# Shaping a nanobody against an HPr family phosphocarrier protein

The starting design is a nanobody (VHH) of 121 residues that has no reliably predicted way of sitting on its target, an HPr family phosphocarrier protein from Oscillospiraceae.

Target sequence: MYSTNIAISGIEKARAFVALTAKYPQIKITLNHNEYSIDAHSIIGILSLDLSKPIYLEAESDDMDAFIEELKPFTV

Starting design: EVQLVESGGGLVQPGGSLTLSCAASGSLSSFKVAAWYRQAPGKKRELVAGIGTAGNTFYMDSVKGRFTISRDNAKNSVYLQMNSLRAEDTAVYYCTAHELGRGSGGRIAYWGQGTLVTVSS

Predicted complex (target, then binder):
């Protein structure tokens, strides 16, 4: 289990984030904000969130070193 | 439970235009996102466009600049304006509405039954 806070500021960063998560369909990635949890592979789910605030990300997989490295530009 | 009914599909020539409409039986303003998906024969269903309550929009790359999604909460409706249609746009188009489940409930999606768009080439 890996967890961190991320920032997705605007639709262009949201597109980039979904492009990243699409490279790792095998990783269970959950975004948590207030009382809501959504699948990070879903652009529709991300559009549902308040992107003006940090989002708590949780990732679960046997091998996610590459994902964690590529996630760094979003990490706050 | 919300019911979604699509209309406006039909046969159109390449380069033509169509407007798809989606009427909701419940208040659409309670949903965070409305979206259109499509499924062509032998292909997986794909997200075409989405619109959030704040008006932020998403379009798949192949339709960007040609399609416009909009919503009218007073009419409980979602629209997809499709311009410059191509043969590859031929598909059944589905209207969807999305809400967030509380706690660990995730995302809840409601689907219409679909409307066929055929672009004859």
């Amino acid at each position: 289990m890996y967890s961190t806070n991320i920032a997705i500021s605007g639709i262009e960063k949201a597109r980039a984030f979904v492009a990243l998560t699409a490279k790792y369909p095998q990783i269970k990635i959950t975004l948590n904000h207030n009382e809501y949890s959504i699948d990070a592979h879903s652009i529709i789910g991300i559009l549902s969130l308040d992107l003006s605030k940090p989002i708590y990300l949780e990732a679960e997989s046997d091998d996610m070193d590459a994902f964690i490295e590529e996630l760094k530009p979003f990490t706050v | 439970e919300v019911q979604l009914v699509e209309s406006g599909g039909g046969l159109v020539q390449p380069g033509g235009s169509l407007t798809l409409s989606c009427a909701a039986s419940g208040s659409l303003s309670s949903f965070k996102v409305a979206a259109w998906y499509r499924q062509a024969p032998g292909k997986k269903r794909e997200l075409v466009a989405g619109i959030g309550t704040a008006g932020n929009t998403f379009y798949m790359d192949s339709v960007k600049g040609r399609f416009t999604i909009s919503r009218d909460n007073a009419k409980n409706s979602v629209y997809l304006q499709m311009n410059s249609l191509r043969a590859e746009d031929t598909a059944v188009y589905y209207c969807t509405a999305h809400e967030l489940g509380r706690g660990s409930g995730g995302r809840i999606a409601y689907w219409g039954q679909g409307t066929l768009v055929t672009v004859s080439s």

All structures here are computer models, and the effects on binding are predicted from them, not measured. Residues are numbered sequentially along each chain, without an antibody numbering scheme. Each variant carries mutations in the binder and is compared with the working design, the best design up to that point.

## The binding loops and the target's helical surface

Variant 1 changes G to N at position 52, in CDR2, and R to L at position 107, in CDR3. Computed binding goes up, and the nanobody now takes a defined position. Its N52 rests against target L47 and forms a hydrogen bond to that residue's backbone, while its L107 lies on target I44 and G45.

Asparagine offers a polar group that glycine lacks, and leucine plausibly suits this nonpolar stretch of helix better than a charged arginine. Either mutation or both could account for the gain, and both enter the working design.

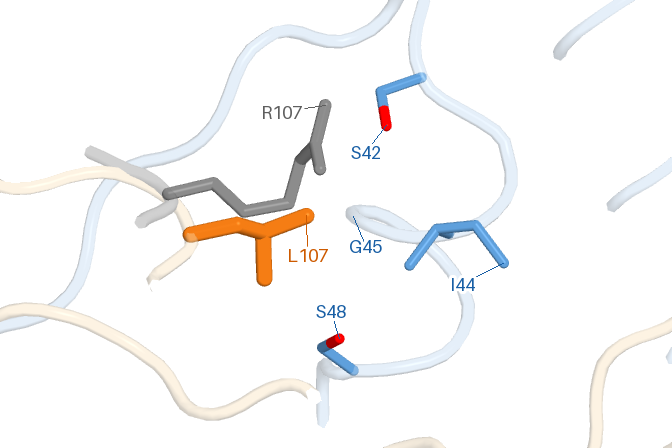
R to L at position 107 beside target S42, I44, G45 and S48, with the old side chain gray, the new one orange and target residues blue. Dashes in these pictures mark polar contacts in a single prediction; the text follows the consensus of the predictions, so the two can differ.

Variant 2 changes F to L at position 58, in CDR2, and G to N at position 103, in CDR3. It ranks about level with the working design. Leucine keeps the phenylalanine's contacts with target R15 and I43 and adds I11, suggesting that an aromatic ring is dispensable here. Binder G103 makes backbone hydrogen bonds with target E35 and S37, whereas N103 only grazes E35. The effects may be small or may cancel, and neither mutation is kept.

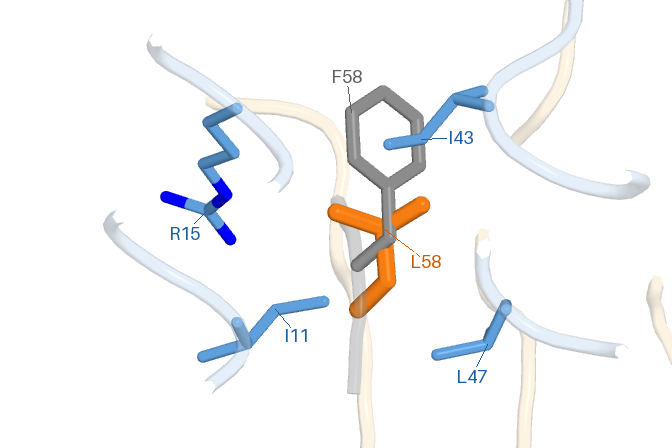
F to L at position 58, with target I11, R15, I43 and L47.

Variant 3 combines N to L at position 52 with R to N at position 102, in CDR3. It is predicted to bind more weakly and can no longer be placed reliably. A leucine side chain cannot reproduce the hydrogen bond from N52 to target L47, and a neutral asparagine cannot replace the salt bridge from R102 to target E35. Either loss might matter, and the working design stands.

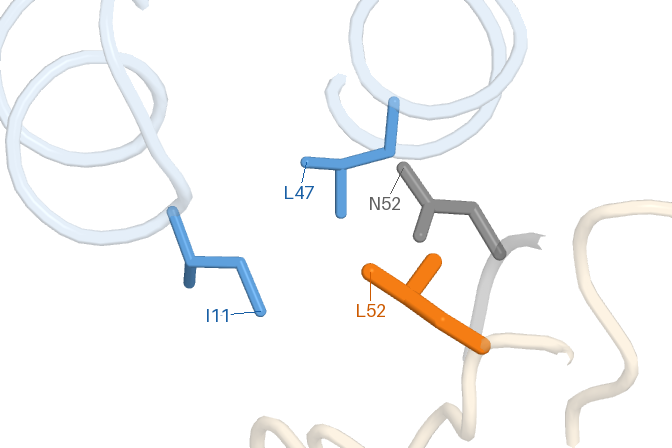
N to L at position 52, with target I11 and L47.

Variant 4 changes V to P at position 33 in CDR1, Y to R at position 59 in CDR2, and G to P at position 103. Computed binding goes down. Binder V33 touches target I44, L47 and S48, but proline misses L47. The hydrogen bond from position 59 to target R15 survives, as it uses the binder's backbone.

P103 loses the backbone bonds to target E35 and S37. Elsewhere, binder K32, R102 and L107 lose their packing against target S48, E35 and G45, respectively. Proline restricts the backbone and has no amide hydrogen, so altered loop shapes could explain these scattered losses. The variant is set aside.

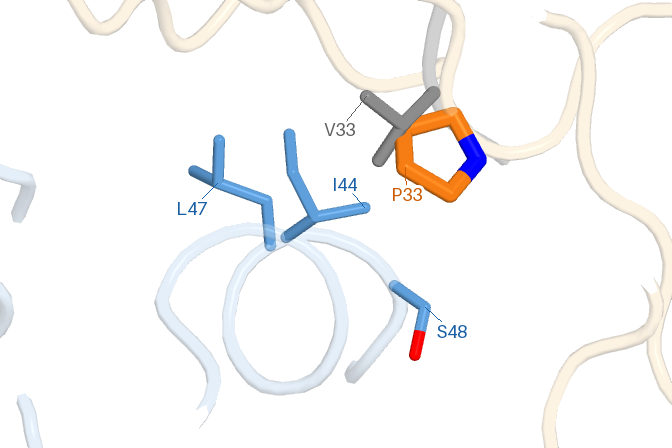
V to P at position 33, with target I44, L47 and S48.

Variant 5 changes N to S at position 52 and G to I at position 101, in CDR3. Computed binding is essentially unchanged. Serine gives up the hydrogen bond to target L47 and only brushes that residue, so the bond appears not to be indispensable. Position 101 has only marginal contact with target Y36 before and after. The working design stays as it is.

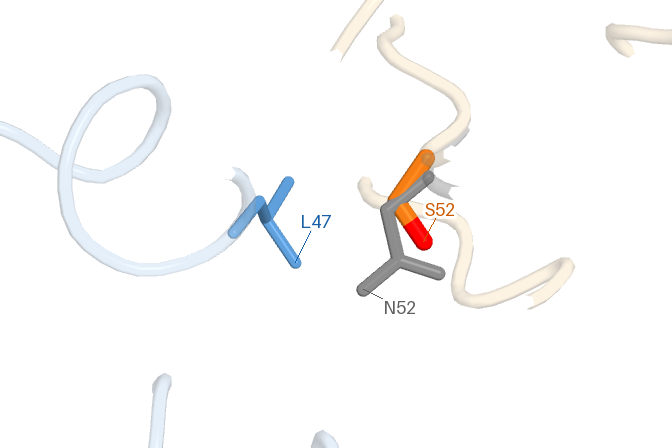
N to S at position 52, with target L47.

Variant 6 changes K to F at position 32 in CDR1, N to I at position 52, and G to K at position 103. It ranks far lower, with no dependable placement on the target. The original residues supply packing against target S48, the hydrogen bond to L47 and the backbone bonds to E35 and S37, respectively. With all three loops altered at once, the cause cannot be located, and none of the mutations is retained.

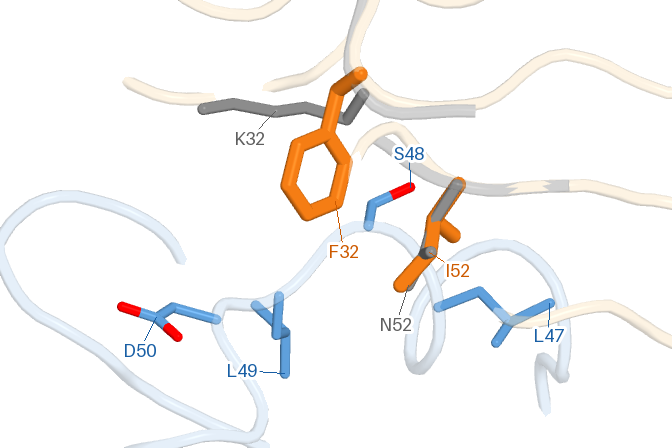
K to F at position 32 and N to I at position 52, overlaid on the earlier design's pose, with target L47, S48, L49 and D50.

## CDR2 near target I11 and CDR3 along the target strand

Variant 7 changes T to A at position 57, in CDR2, and G to I at position 101. The pair is predicted to boost binding. The contacts do not explain why: before and after, position 57 only skims target I11 and position 101 only skims target Y36. Variant 5 also contains I101, but with a different partner, so neither mutation is isolated. Both join the working design.

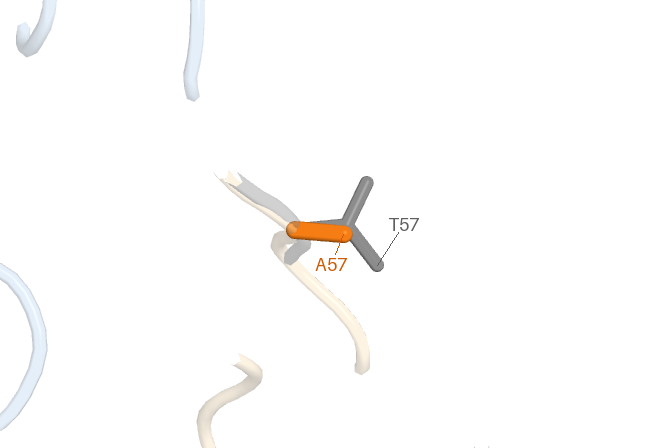
T to A at position 57, with no target residue near enough to be drawn.

Variant 8 changes N to M at position 56 in CDR2, along with E to N at position 99 and G to V at position 105 in CDR3. It is predicted to bind more tightly. Where N56 makes only glancing contact with target I11, L47 and L51, M56 settles against all three and against G10. Binder V105 lies on target S37 and I38, whereas the glycine has no lasting contact.

A flexible, nonpolar methionine suits a cluster of aliphatic side chains, and valine adds nonpolar surface against the strand. This packing is a likely source of the gain, although an indirect effect of removing the charge at position 99, which has no stable contact in either form, remains possible. All three mutations are carried forward.

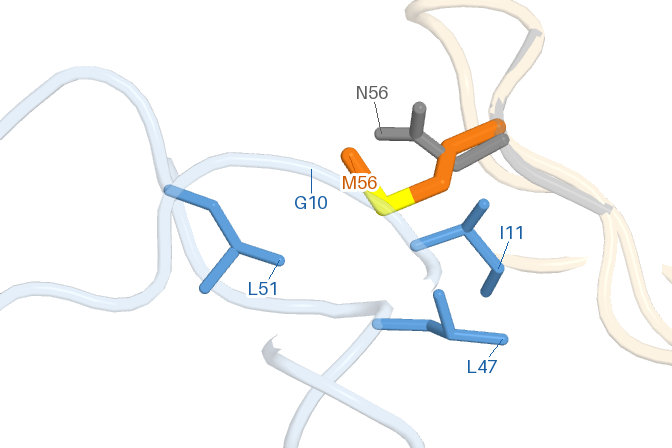
N to M at position 56, with target G10, I11, L47 and L51.

Variant 9 changes N to L at position 52, L to I at position 100 in CDR3, and L to S at position 107. Computed binding goes down sharply, and no trustworthy pose emerges. In the working design, L100 lies against target Y36 and S48, and L107 covers target I38, I44 and G45. Serine is probably too small and polar to cover that patch, but the altered branching at 100 or the loss of the N52 amide beside target L47 may also contribute. The mutations are dropped.

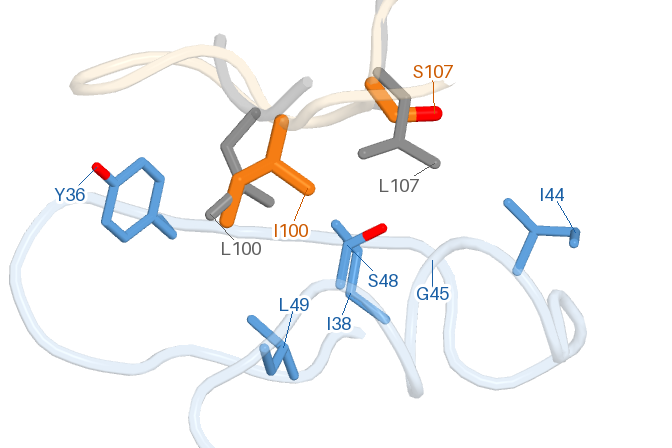
L to I at position 100 and L to S at position 107, with target Y36, I38, I44, G45, S48 and L49.

Variant 10 changes N to Y at position 52 and G to Y at position 103. It is predicted to bind much more weakly. Locally, little seems amiss: Y52 keeps the packing and hydrogen bond with target L47, and Y103 keeps the backbone bond to target E35 while adding packing there.

However, binder M56 loses target G10, L47 and L51, while binder F58 gains target I44 and L47. The bulky rings may shift CDR2, a reminder that a mutation can preserve its own contacts and still disturb its neighbors. The working design is unchanged.

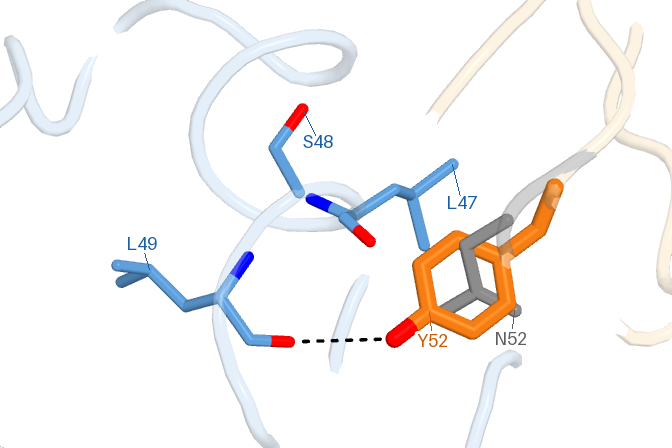
N to Y at position 52, with target L47, S48 and L49.

## Around target R15 and the E35 to S37 segment

Variant 11 changes F to L at position 58 and G to E at position 106, in CDR3. Its rank is about the same. L58 holds on to target R15 and I43 and adds L47, while E106 gives up the glycine's backbone bond to target S37 and finds no steady partner.

Target R15 loses its hydrogen bond with binder Y59 and its salt bridge with binder D61, and binder L107 leaves target I44. New packing may compensate, since the binder's own framework L47 meets target I43 and its M56 meets target A14. Neither mutation is adopted.

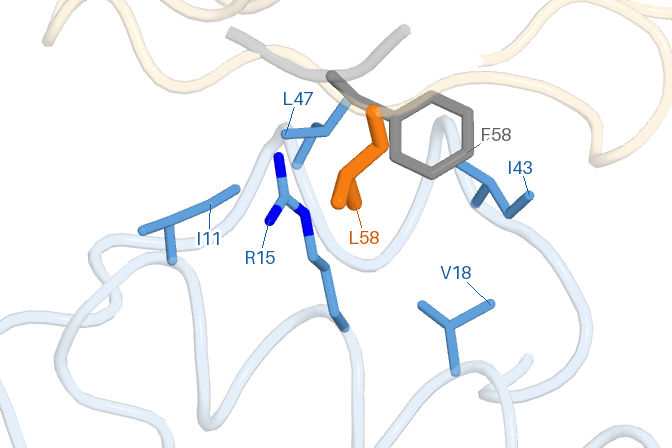
F to L at position 58, with target I11, R15, V18, I43 and L47.

Variant 12 changes N to I at position 52, L to T at position 100, and R to Y at position 102. Together they are predicted to diminish binding greatly. I52 touches target L47 without the hydrogen bond, and T100 keeps target Y36 but loses S48. Y102 still touches target E35 but loses both the salt bridge and the contact with Y36. Binder M56 also comes away from target L47 and L51. These losses probably add up, and the variant is discarded.

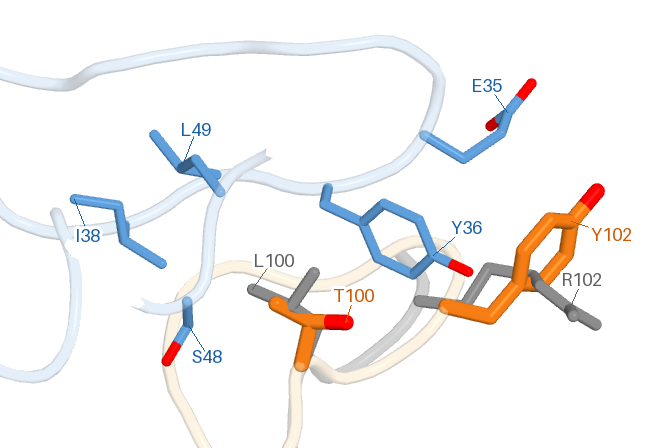
L to T at position 100 and R to Y at position 102, with target E35, Y36, I38, S48 and L49.

Variant 13 changes K to Y at position 32 and F to E at position 58. It ranks much lower, and its position on the target becomes uncertain. In the working design, K32 leans on target S48 and F58 on target R15 and I43. Glutamate might seem a natural partner for R15, but it would also put a charge beside the nonpolar I43. That cost or the ring at position 32 could be responsible, and neither mutation is kept.

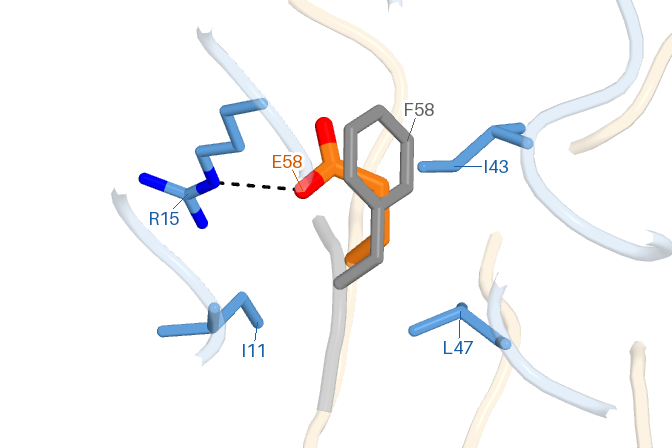
F to E at position 58, with target I11, R15, I43 and L47.

Variant 14 changes L to V at position 100 and G to R at position 106. Computed binding goes down. The shorter valine reaches target Y36 but no longer S48. R106 loses the backbone bond to target S37, and binder G103 loses its bond to target E35. Binder L47, F58 and K64 gain packing with target I43, V18 and R15, respectively, but this apparently does not make up for a looser CDR3. The working design stands.

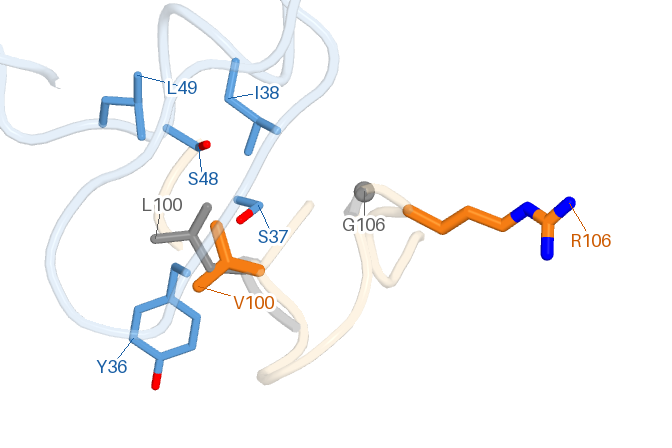
L to V at position 100 and G to R at position 106, with target Y36, S37, I38, S48 and L49.

## The surface around target L47

Variant 15 changes V to A at position 33, N to G at position 52, and G to E at position 106. It is predicted to bind more weakly. Alanine keeps target L47 and S48 but loses I44, G52 hardly reaches target L47, and E106 lacks the bond to target S37. The links from binder Y59 and D61 to target R15 and from G103 to target E35 also disappear, although M56 and F58 pick up target A14 and V18.

Because E106 is tolerated in variant 11, the smaller residues at 33 and 52 are plausible causes, though not isolated ones. The variant is not carried forward.

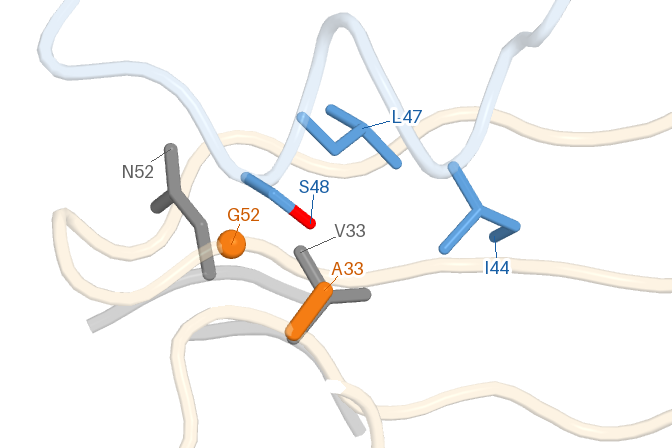
V to A at position 33 and N to G at position 52, with target I44, L47 and S48.

Variant 16 changes M to L at position 56, I to A at position 101, and R to Y at position 102. Computed binding goes down steeply. Leucine retains target I11 and L47 but misses G10 and L51, which suggests that methionine's reach matters. A101, like the isoleucine, makes only faint contact. Y102 lies against target E35 and Y36 but trades the salt bridge for a hydrogen bond, and binder G103 loses its backbone bond to E35. Reduced packing and the lost charge pair may both contribute, and the mutations are left behind.

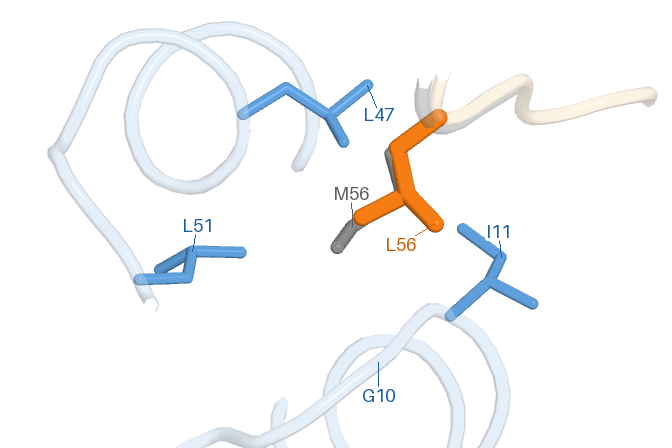
M to L at position 56, with target G10, I11, L47 and L51.

## The whole interface

The best design overall is variant 8, which ranks far higher than the starting design and has a confidently predicted interface. It carries N52 and L107 from variant 1, A57 and I101 from variant 7, and its own M56, N99 and V105.

Final design: EVQLVESGGGLVQPGGSLTLSCAASGSLSSFKVAAWYRQAPGKKRELVAGINTAGMAFYMDSVKGRFTISRDNAKNSVYLQMNSLRAEDTAVYYCTAHNLIRGSVGLIAYWGQGTLVTVSS

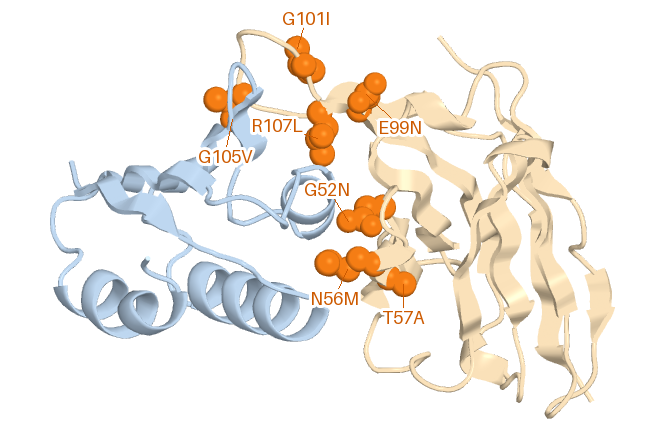
The whole final complex, with the target pale blue, the binder pale orange and the side chains that differ from the start as orange spheres.

The predictions favor a binder that covers the target's nonpolar surface with hydrophobic side chains of sufficient reach. Binder V33 and L107 meet the helix around target I44, supported by binder L47 and H98. A long methionine at 56 spans target G10, I11, L47 and L51, leucine at 100 bridges target Y36 and S48, and valine at 105 lies along the strand. Either phenylalanine or leucine at 58 serves against target R15 and I43.

Around this packing, the predictions favor a small polar residue at 52, asparagine or perhaps serine, beside target L47. They also favor complementary charges, with binder R102 facing target E35 and binder D61 facing target R15. Glycines at 103 and 106 form backbone bonds with target E35 and S37, although each is replaced in one variant without a net predicted cost.

The features to avoid are those found in lower-ranking variants: bulky or hydrophobic residues at 52, aromatic residues at 32, proline at 33 or 103, a charge at 58, leucine at 56, beta-branched residues at 100, neutral residues at 102, and serine at 107. Each appears only alongside other mutations, so these are tendencies in the predictions, and the cost of any one alone remains unknown.